# Mutating a minibinder against a Novosphingobium 8-oxo-dGTP diphosphatase

A phenylalanine stood out at this site, a large aromatic ring on a β-strand between two small residues, threonine and alanine. It belonged to the target, an 8-oxo-dGTP diphosphatase from Novosphingobium, or possibly one domain of that enzyme.

Target sequence: MKTPLSSCEAAEIRPPTVMVAAVSLLNAEGKVLLQQRPEADAHGGLWEFPGGKLESGESFEAALVREIAEELDLIVRPENLTPVTFATGAAGNAGRSITILLFCCRIWDGEPKPLAAAQLAWMEPAMIGTLAMPPLDYPLAERLSQILQSGFI

Starting 91-residue minibinder: MAKYIVSFEYYNEETGKPETLQLLVKAPDDSDDEILADILLLFNLKAKDEDDLEDFPVKSGVVNYDKDGKINSLTAENEDGNVKTVKFKKQ

This is the structural model for those sequences.
């Protein structure tokens, strides 16, 4: 028996939920880094928070440390990642869902480089929602802007 | 392993009162993000399988912190604008 709770039976019946980690890198001017997907990719040309899907057995922080290094050439320590908001939506065909957990981070080593994206932009939090974004990034940006405006973090 | 009591608060339309459903969650020790992953997954599974809870497909939410800087709850919102708060209690 590998299941700690009886909820394992429900998980076996439905398709797996896709877990995604994303980060709001907040610089000294209070701006947030966004990246634009290459035109050839799915959702090409859309802007998003840096991040990616969790791999099997991977924590959110481990995924972000890996993705931030791969996508931006930055070094982030897990203790500097603070989870702040999340959004969940349908993943196309019936039964699958995607959950994105957005973290905030103010401390890193290096200068961001667009290693995977077409380009990068530093955005005022209140202006992030004016970008063309995938559907789940909009509620993340809205809640992030509210949290930062309140002075909480 | 750390043990947490997760509380779901919802409005019971039959009684006209807020009610709480509690679950015991075991998670790897002292990892707030692993606890969040476990709770997010459990919340979705529980909402699917519980007749006593309305199906509550989470759309978005926020992470709440206590005065000591520790995560103490999640506030989730569904597509209809209904809100539930999932509270943590570390054992």
């Amino acid at each position: 028996m590998k299941t700690p709770l009886s909820s394992c039976e429900a998980a076996e019946i439905r398709p797996p939920t896709v877990m995604v980690a994303a980060v709001s890198l907040l610089n000294a001017e209070g701006k947030v880094l966004l990246q634009q997907r290459p035109e050839a990719d799915a959702h090409g040309g859309l802007w998003e928070f840096p991040g990616g899907k969790l791999e099997s057995g991977e924590s959110f922080e481990a995924a972000l440390v890996r993705e931030i290094a791969e996508e931006l050439d930055l070094i982030v320590r897990p203790e500097n990642l603070t989870p702040v908001t999340f959004a969940t939506g349908a993943a196309g065909n019936a039964g699958r869902s995607i959950t994105i957990l957005l973290f905030c981070c103010r401390i890193w080593d290096g200068e961001p480089k667009p290693l995977a994206a077409a380009q990068l932009a530093w955005m005022e939090p209140a202006m992030i929602g004016t970008l063309a974004m995938p559907p789940l990034d909009y509620p993340l940006a809205e809640r992030l802007s509210q949290i930062l405006q309140s002075g909480f973090i | 392993m750390a043990k947490y009591i997760v509380s779901f608060e919802y409005y019971n339309e039959e009684t006209g009162k807020p009610e709480t459903l509690q679950l015991l969650v075991k998670a790897p020790d002292d990892s707030d993000d692993e606890i969040l992953a476990d709770i997010l997954l459990l919340f979705n599974l529980k909402a699917k399988d519980e007749d006593d809870l309305e199906d509550f497909p989470v759309k978005s939410g926020v992470v709440n912190y206590d005065k000591d800087g520790k995560i103490n709850s999640l506030t989730a919102e569904n597509e209809d604008g209904n809100v539930k708060t999932v509270k943590f209690k570390k054992q």

All structures and outcomes here were computational predictions, untested by experiment. Every mutation was made in the binder, and each mutant was built on and compared with the reference, the best design up to that point.

## p.Tyr65Trp

Under p.Tyr65Trp, the binder's predicted affinity moved downward. The mutation enlarged an aromatic side chain on the third strand. Neither the starting design nor the mutant could be placed reliably on the target, so no contacts explained the decline. The starting design remained the reference.

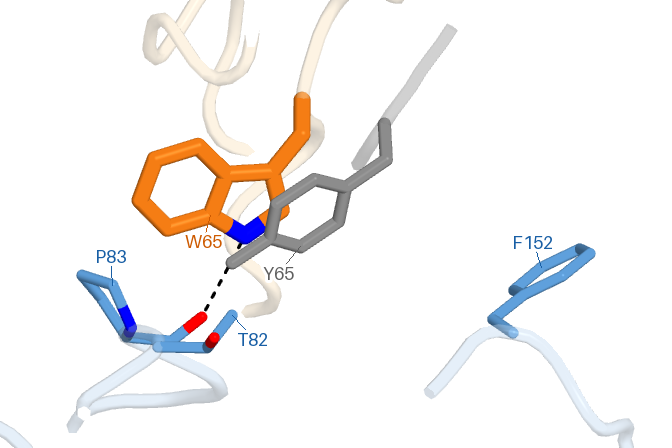
The p.Tyr65Trp site near target Thr82, Pro83 and Phe152, with the old side chain gray, the new one orange and target residues blue. In every panel, a dashed line is a polar contact in that particular model; the description keeps to bonds found in a majority of the models.

## p.Asp33Ser

Modelled engagement of the target intensified with p.Asp33Ser, and this mutant became the reference. The binder now had a credible pose, in which Ser33, on its first helix, packed against target Phe60 and Phe103 and hydrogen-bonded to target Glu61. Aspartate would probably have repelled that glutamate, whereas a small, neutral hydroxyl could donate a hydrogen bond to it.

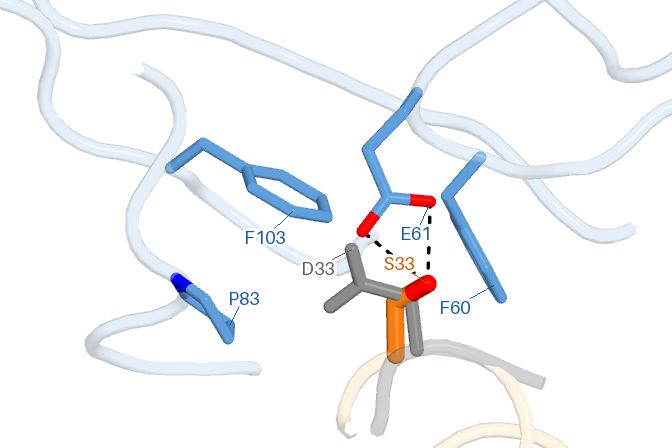
The p.Asp33Ser site with target Phe60, Glu61, Pro83 and Phe103.

## p.Val63Tyr

The p.Val63Tyr mutant performed far worse than the reference in the predictions and was discarded. On the third strand, Val63 had rested against target Pro83 and Val84 and paired its backbone with that of Val84. With tyrosine, no dependable pose remained. Valine is compact and well suited to strands, and the much longer ring likely kept the backbones apart.

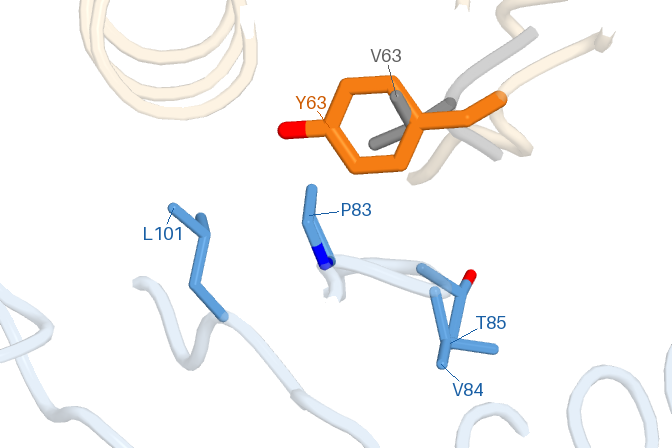
The p.Val63Tyr site with target Pro83, Val84, Thr85 and Leu101.

## p.Leu23Lys

Predicted affinity rose under p.Leu23Lys, which was carried forward. On the second strand, Leu23 had only grazed target Pro4; the pose shifted, and Lys23 just brushed target Leu5. Lysine generally suits a solvent-facing position better than leucine, but such faint contacts did not account for the gain.

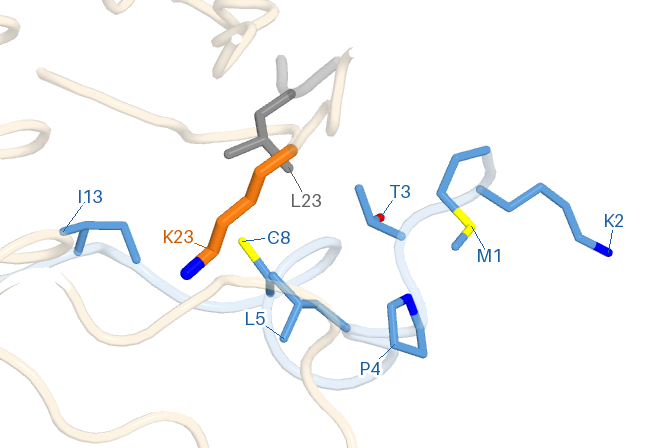
The p.Leu23Lys site beside the target's N-terminal stretch, including Pro4 and Leu5.

## p.Ser60His

Predicted engagement waned with p.Ser60His, so serine stayed. On the third strand, Ser60 had packed against target Ala87 and hydrogen-bonded to target Arg143. Histidine preserved both interactions and also reached target Pro139, while the binder moved. The contacts alone did not explain the loss, although the bulkier ring may have fitted only at some cost to the surrounding interface.

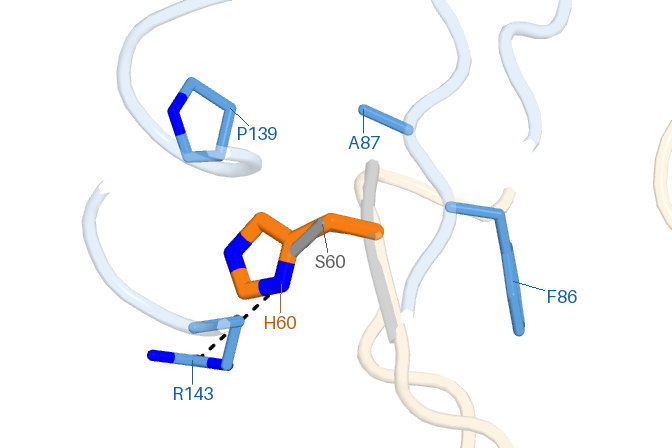
The p.Ser60His site with target Phe86, Ala87, Pro139 and Arg143.

## p.Ala37Val and p.Gly61Trp

The mutant combining p.Ala37Val and p.Gly61Trp was predicted to perform far worse than the reference, and both mutations were dropped. Helical Ala37 had touched target Phe60. Gly61, on the third strand, had used its backbone to hydrogen-bond to target Thr85 and pair with the backbone of target Phe86. The mutant had no reliable pose. Tryptophan could have obstructed the pairing, and β-branched valine is less comfortable in a helix, but this mutant could not separate those effects.

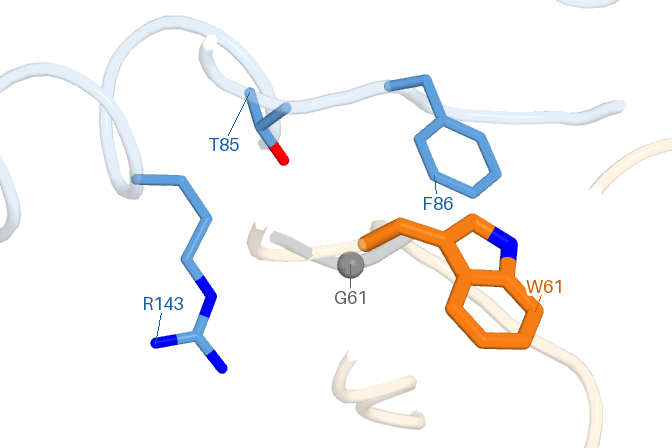
The p.Gly61Trp site with target Thr85, Phe86 and Arg143.

## p.Val58Ile

Under p.Val58Ile, computed affinity hardly moved, and the reference was retained. Either side chain at this loop position lay against target Phe86. Both are branched and nonpolar, and isoleucine's extra carbon apparently added little against the ring.

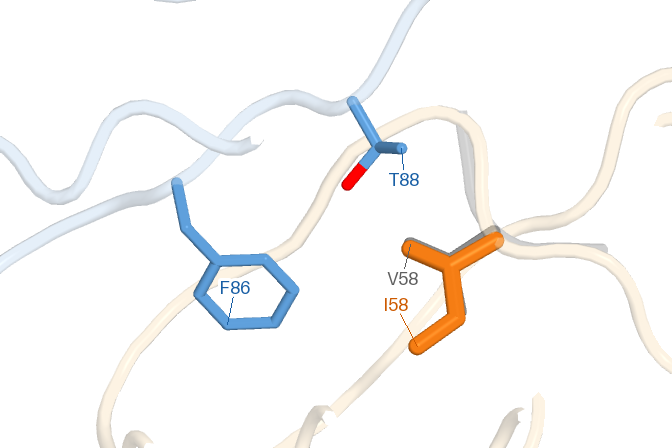
The p.Val58Ile site with target Phe86 and Thr88.

## p.Asp38Met

Modelled engagement persisted essentially unchanged with p.Asp38Met, which was not kept. Neither aspartate nor methionine at this helical position made lasting contact with the target. The pose shifted, bringing binder Phe43 against target Phe86 and binder Ser60 into packing contact with target Arg143, yet these additions yielded no net benefit.

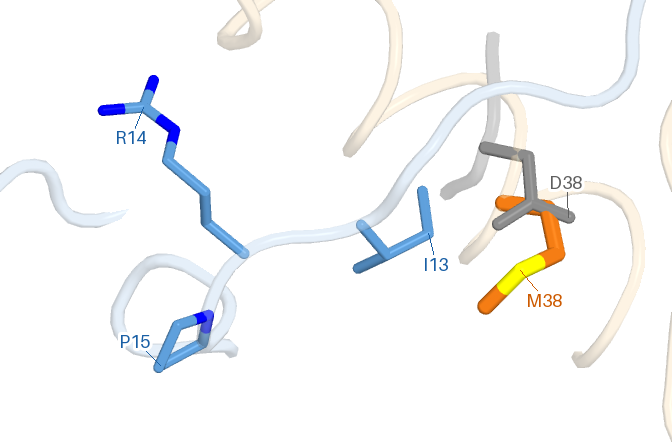
The p.Asp38Met site with target Ile13, Arg14 and Pro15.

## p.Leu41Ser and p.Ser60Gln

Together, p.Leu41Ser and p.Ser60Gln gave a mutant with worse predicted performance than the reference, and neither was adopted. Helical Leu41 had lacked a stable target contact, and in the shifted pose Ser41 only skimmed target Met19. Gln60 packed against target Ala87 and Pro139 but lost serine's hydrogen bond to target Arg143. That loss could have mattered, as could serine's weaker tendency to form helices. As with histidine, reaching Pro139 did not ensure an improvement.

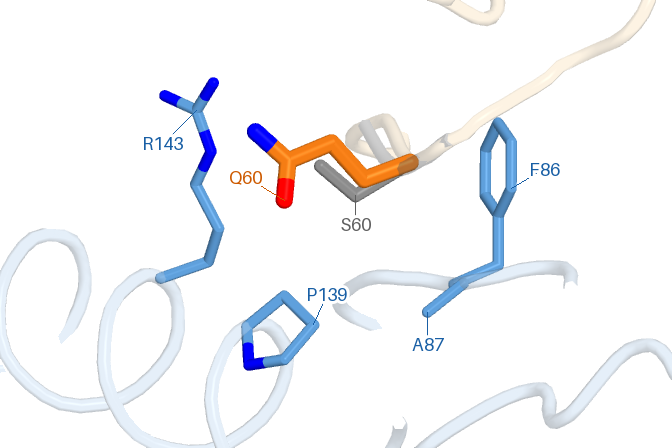
The p.Ser60Gln site with target Phe86, Ala87, Pro139 and Arg143.

## p.Gly61Phe

Under p.Gly61Phe, predicted affinity fell steeply, so glycine stayed. Gly61 had made backbone hydrogen bonds to target Thr85 and Phe86, whereas the mutant could not be positioned with confidence. An aromatic ring here was thus sufficient by itself to disrupt the model, consistent with the earlier tryptophan mutant. The strands probably approached too closely to accommodate a large side chain.

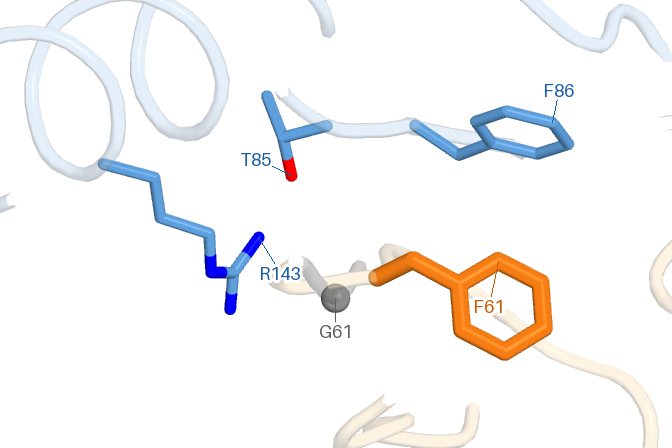
The p.Gly61Phe site with target Thr85, Phe86 and Arg143.

## p.Met1Arg

Predicted engagement held about steady with p.Met1Arg, and the reference stood. Neither residue at the binder's N-terminus touched the target consistently, so the new positive charge presumably had no partner.

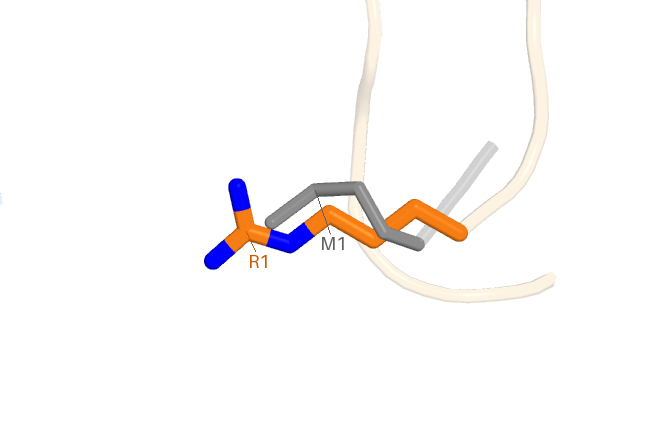
The p.Met1Arg site, with the old binder laid onto the new pose and no target residue near enough to draw.

## p.Asp51Ser and p.Leu74Glu

The mutant carrying p.Asp51Ser and p.Leu74Glu fared worse than the reference in the model and was set aside. Loop position 51 had no persistent target contact with either residue. On the fourth strand, Glu74 lay against target Phe86 as Leu74 had, though the pose changed. A carboxylate is costly to strip of water beside a nonpolar ring, making glutamate the likelier cause, but it was not tested alone.

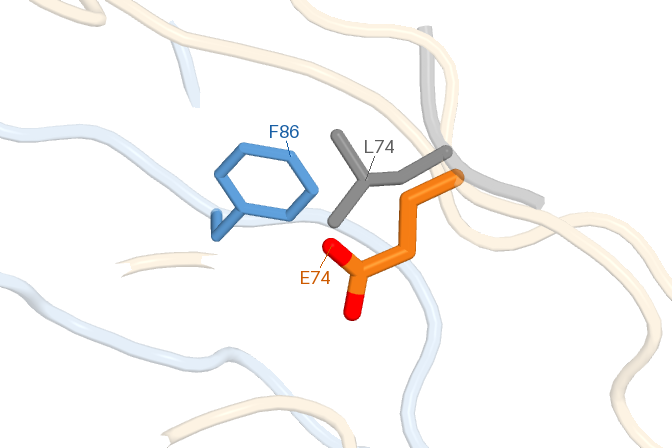
The p.Leu74Glu site with target Phe86.

## p.Ala37Glu and p.Leu42Met

Under p.Ala37Glu and p.Leu42Met, predicted affinity moved upward, and both helix mutations entered the reference. Ala37 had contacted target Phe60, and Glu37 also reached target Met19, perhaps through the nonpolar stem of its longer side chain. Position 42 made no sustained target contact before or after. As the pose adjusted, binder Ile71 met target Pro83, and binder Ser33 stopped packing against target Phe60. The gain could be assigned only to the pair.

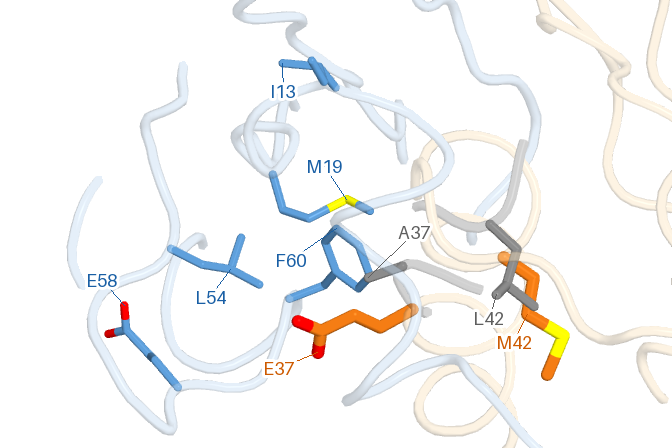
The p.Ala37Glu and p.Leu42Met sites with target Ile13, Met19, Leu54, Glu58 and Phe60.

## p.Lys46Arg

Computed engagement stayed about the same with p.Lys46Arg, and lysine was retained. Lys46, in a loop, had leaned on target Ile13 and Arg14, while arginine kept the positive charge but formed no regular contact. That packing therefore seemed to contribute little.

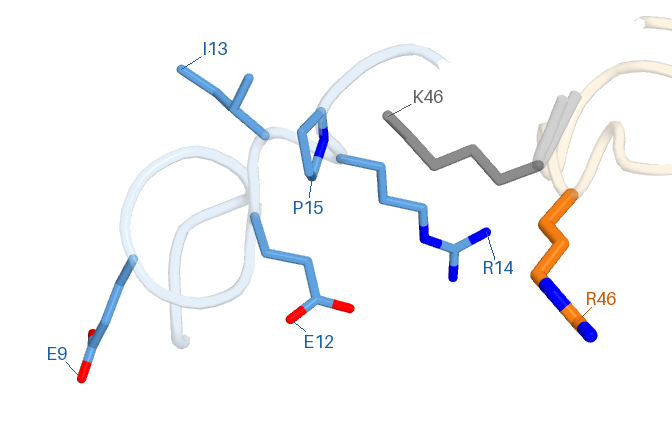
The p.Lys46Arg site with target Glu9, Glu12, Ile13, Arg14 and Pro15.

## p.Glu34Gln and p.Ser60Asp

The mutant with p.Glu34Gln and p.Ser60Asp was predicted to outperform the reference and replaced it. Helical Glu34 had placed a negative charge near target Glu61; neutral Gln34 removed that pairing and made no stable contact. Asp60 kept the packing on target Ala87, added target Pro139, and turned serine's hydrogen bond with target Arg143 into a salt bridge. Unlike histidine or glutamine, aspartate was both short and negative. Either electrostatic change could have driven the gain.

Elsewhere, binder Ser33 gained a hydrogen bond to the backbone of target Phe60, and binder Phe43 met target Phe86. Binder Ser31, Ile71 and Ala76 lost their contacts with target Glu61, Pro83 and Phe86, respectively.

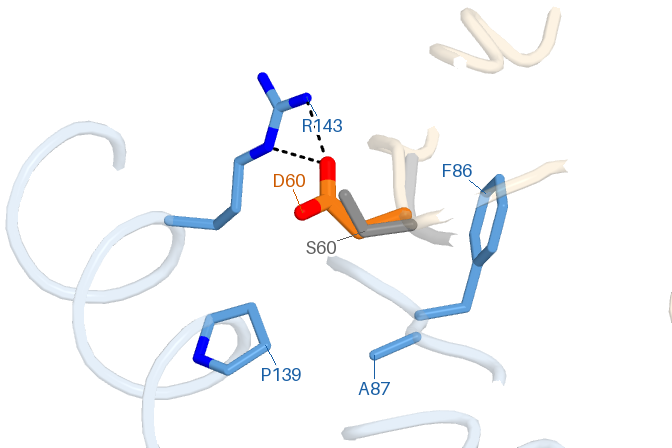
The p.Ser60Asp site with target Phe86, Ala87, Pro139 and Arg143.

## The resulting design

The best design carried p.Leu23Lys, p.Asp33Ser, p.Glu34Gln, p.Ala37Glu, p.Leu42Met and p.Ser60Asp. It was predicted to bind far better than the starting design, with a confidently modelled interface.

Final sequence: MAKYIVSFEYYNEETGKPETLQKLVKAPDDSDSQILEDILLMFNLKAKDEDDLEDFPVKDGVVNYDKDGKINSLTAENEDGNVKTVKFKKQ

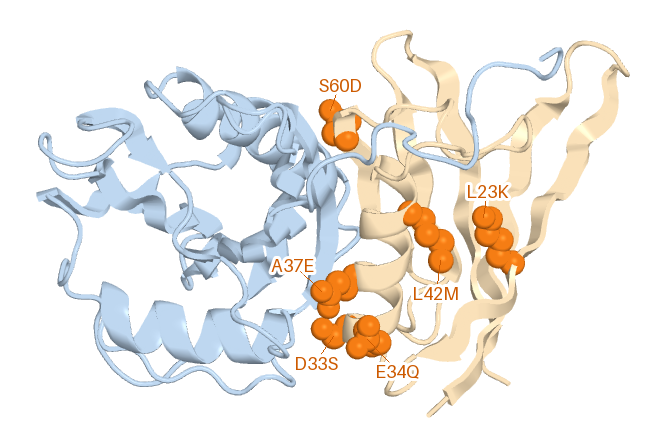
The whole final complex, with the target pale blue, the binder pale orange and side chains that differ from the start as orange spheres.

## What the predictions favored for this target

The predictions favored close strand pairing, with binder Lys59, Gly61 and Val63 hydrogen-bonded through their backbones to target Thr88, Phe86 and Val84. Glycine suited position 61 and compact valine suited 63, while aromatic replacements at either abolished the confident pose. Binder Tyr65 sat farther along, against target Thr82 and Phe152, and hydrogen-bonded to the backbone of target Pro83.

Nonpolar side chains covered the adjoining surface. Binder Leu40, Phe43 and Leu74 gathered around target Phe86, while binder Leu36, Leu40 and Leu41 together met target Met19, Pro83 and Leu101. The mutants that put serine at 41 or glutamate at 74 were disfavored, although each carried a second mutation.

Around the target's charges, the models preferred small, neutral serine at binder position 33 beside target Glu61, with uncharged glutamine at 34. Binder Asp60 and Glu77 formed salt bridges with target Arg143. On these predictions, a binder should avoid acids facing target Glu61, a charge against target Phe86, and added bulk where the strands meet.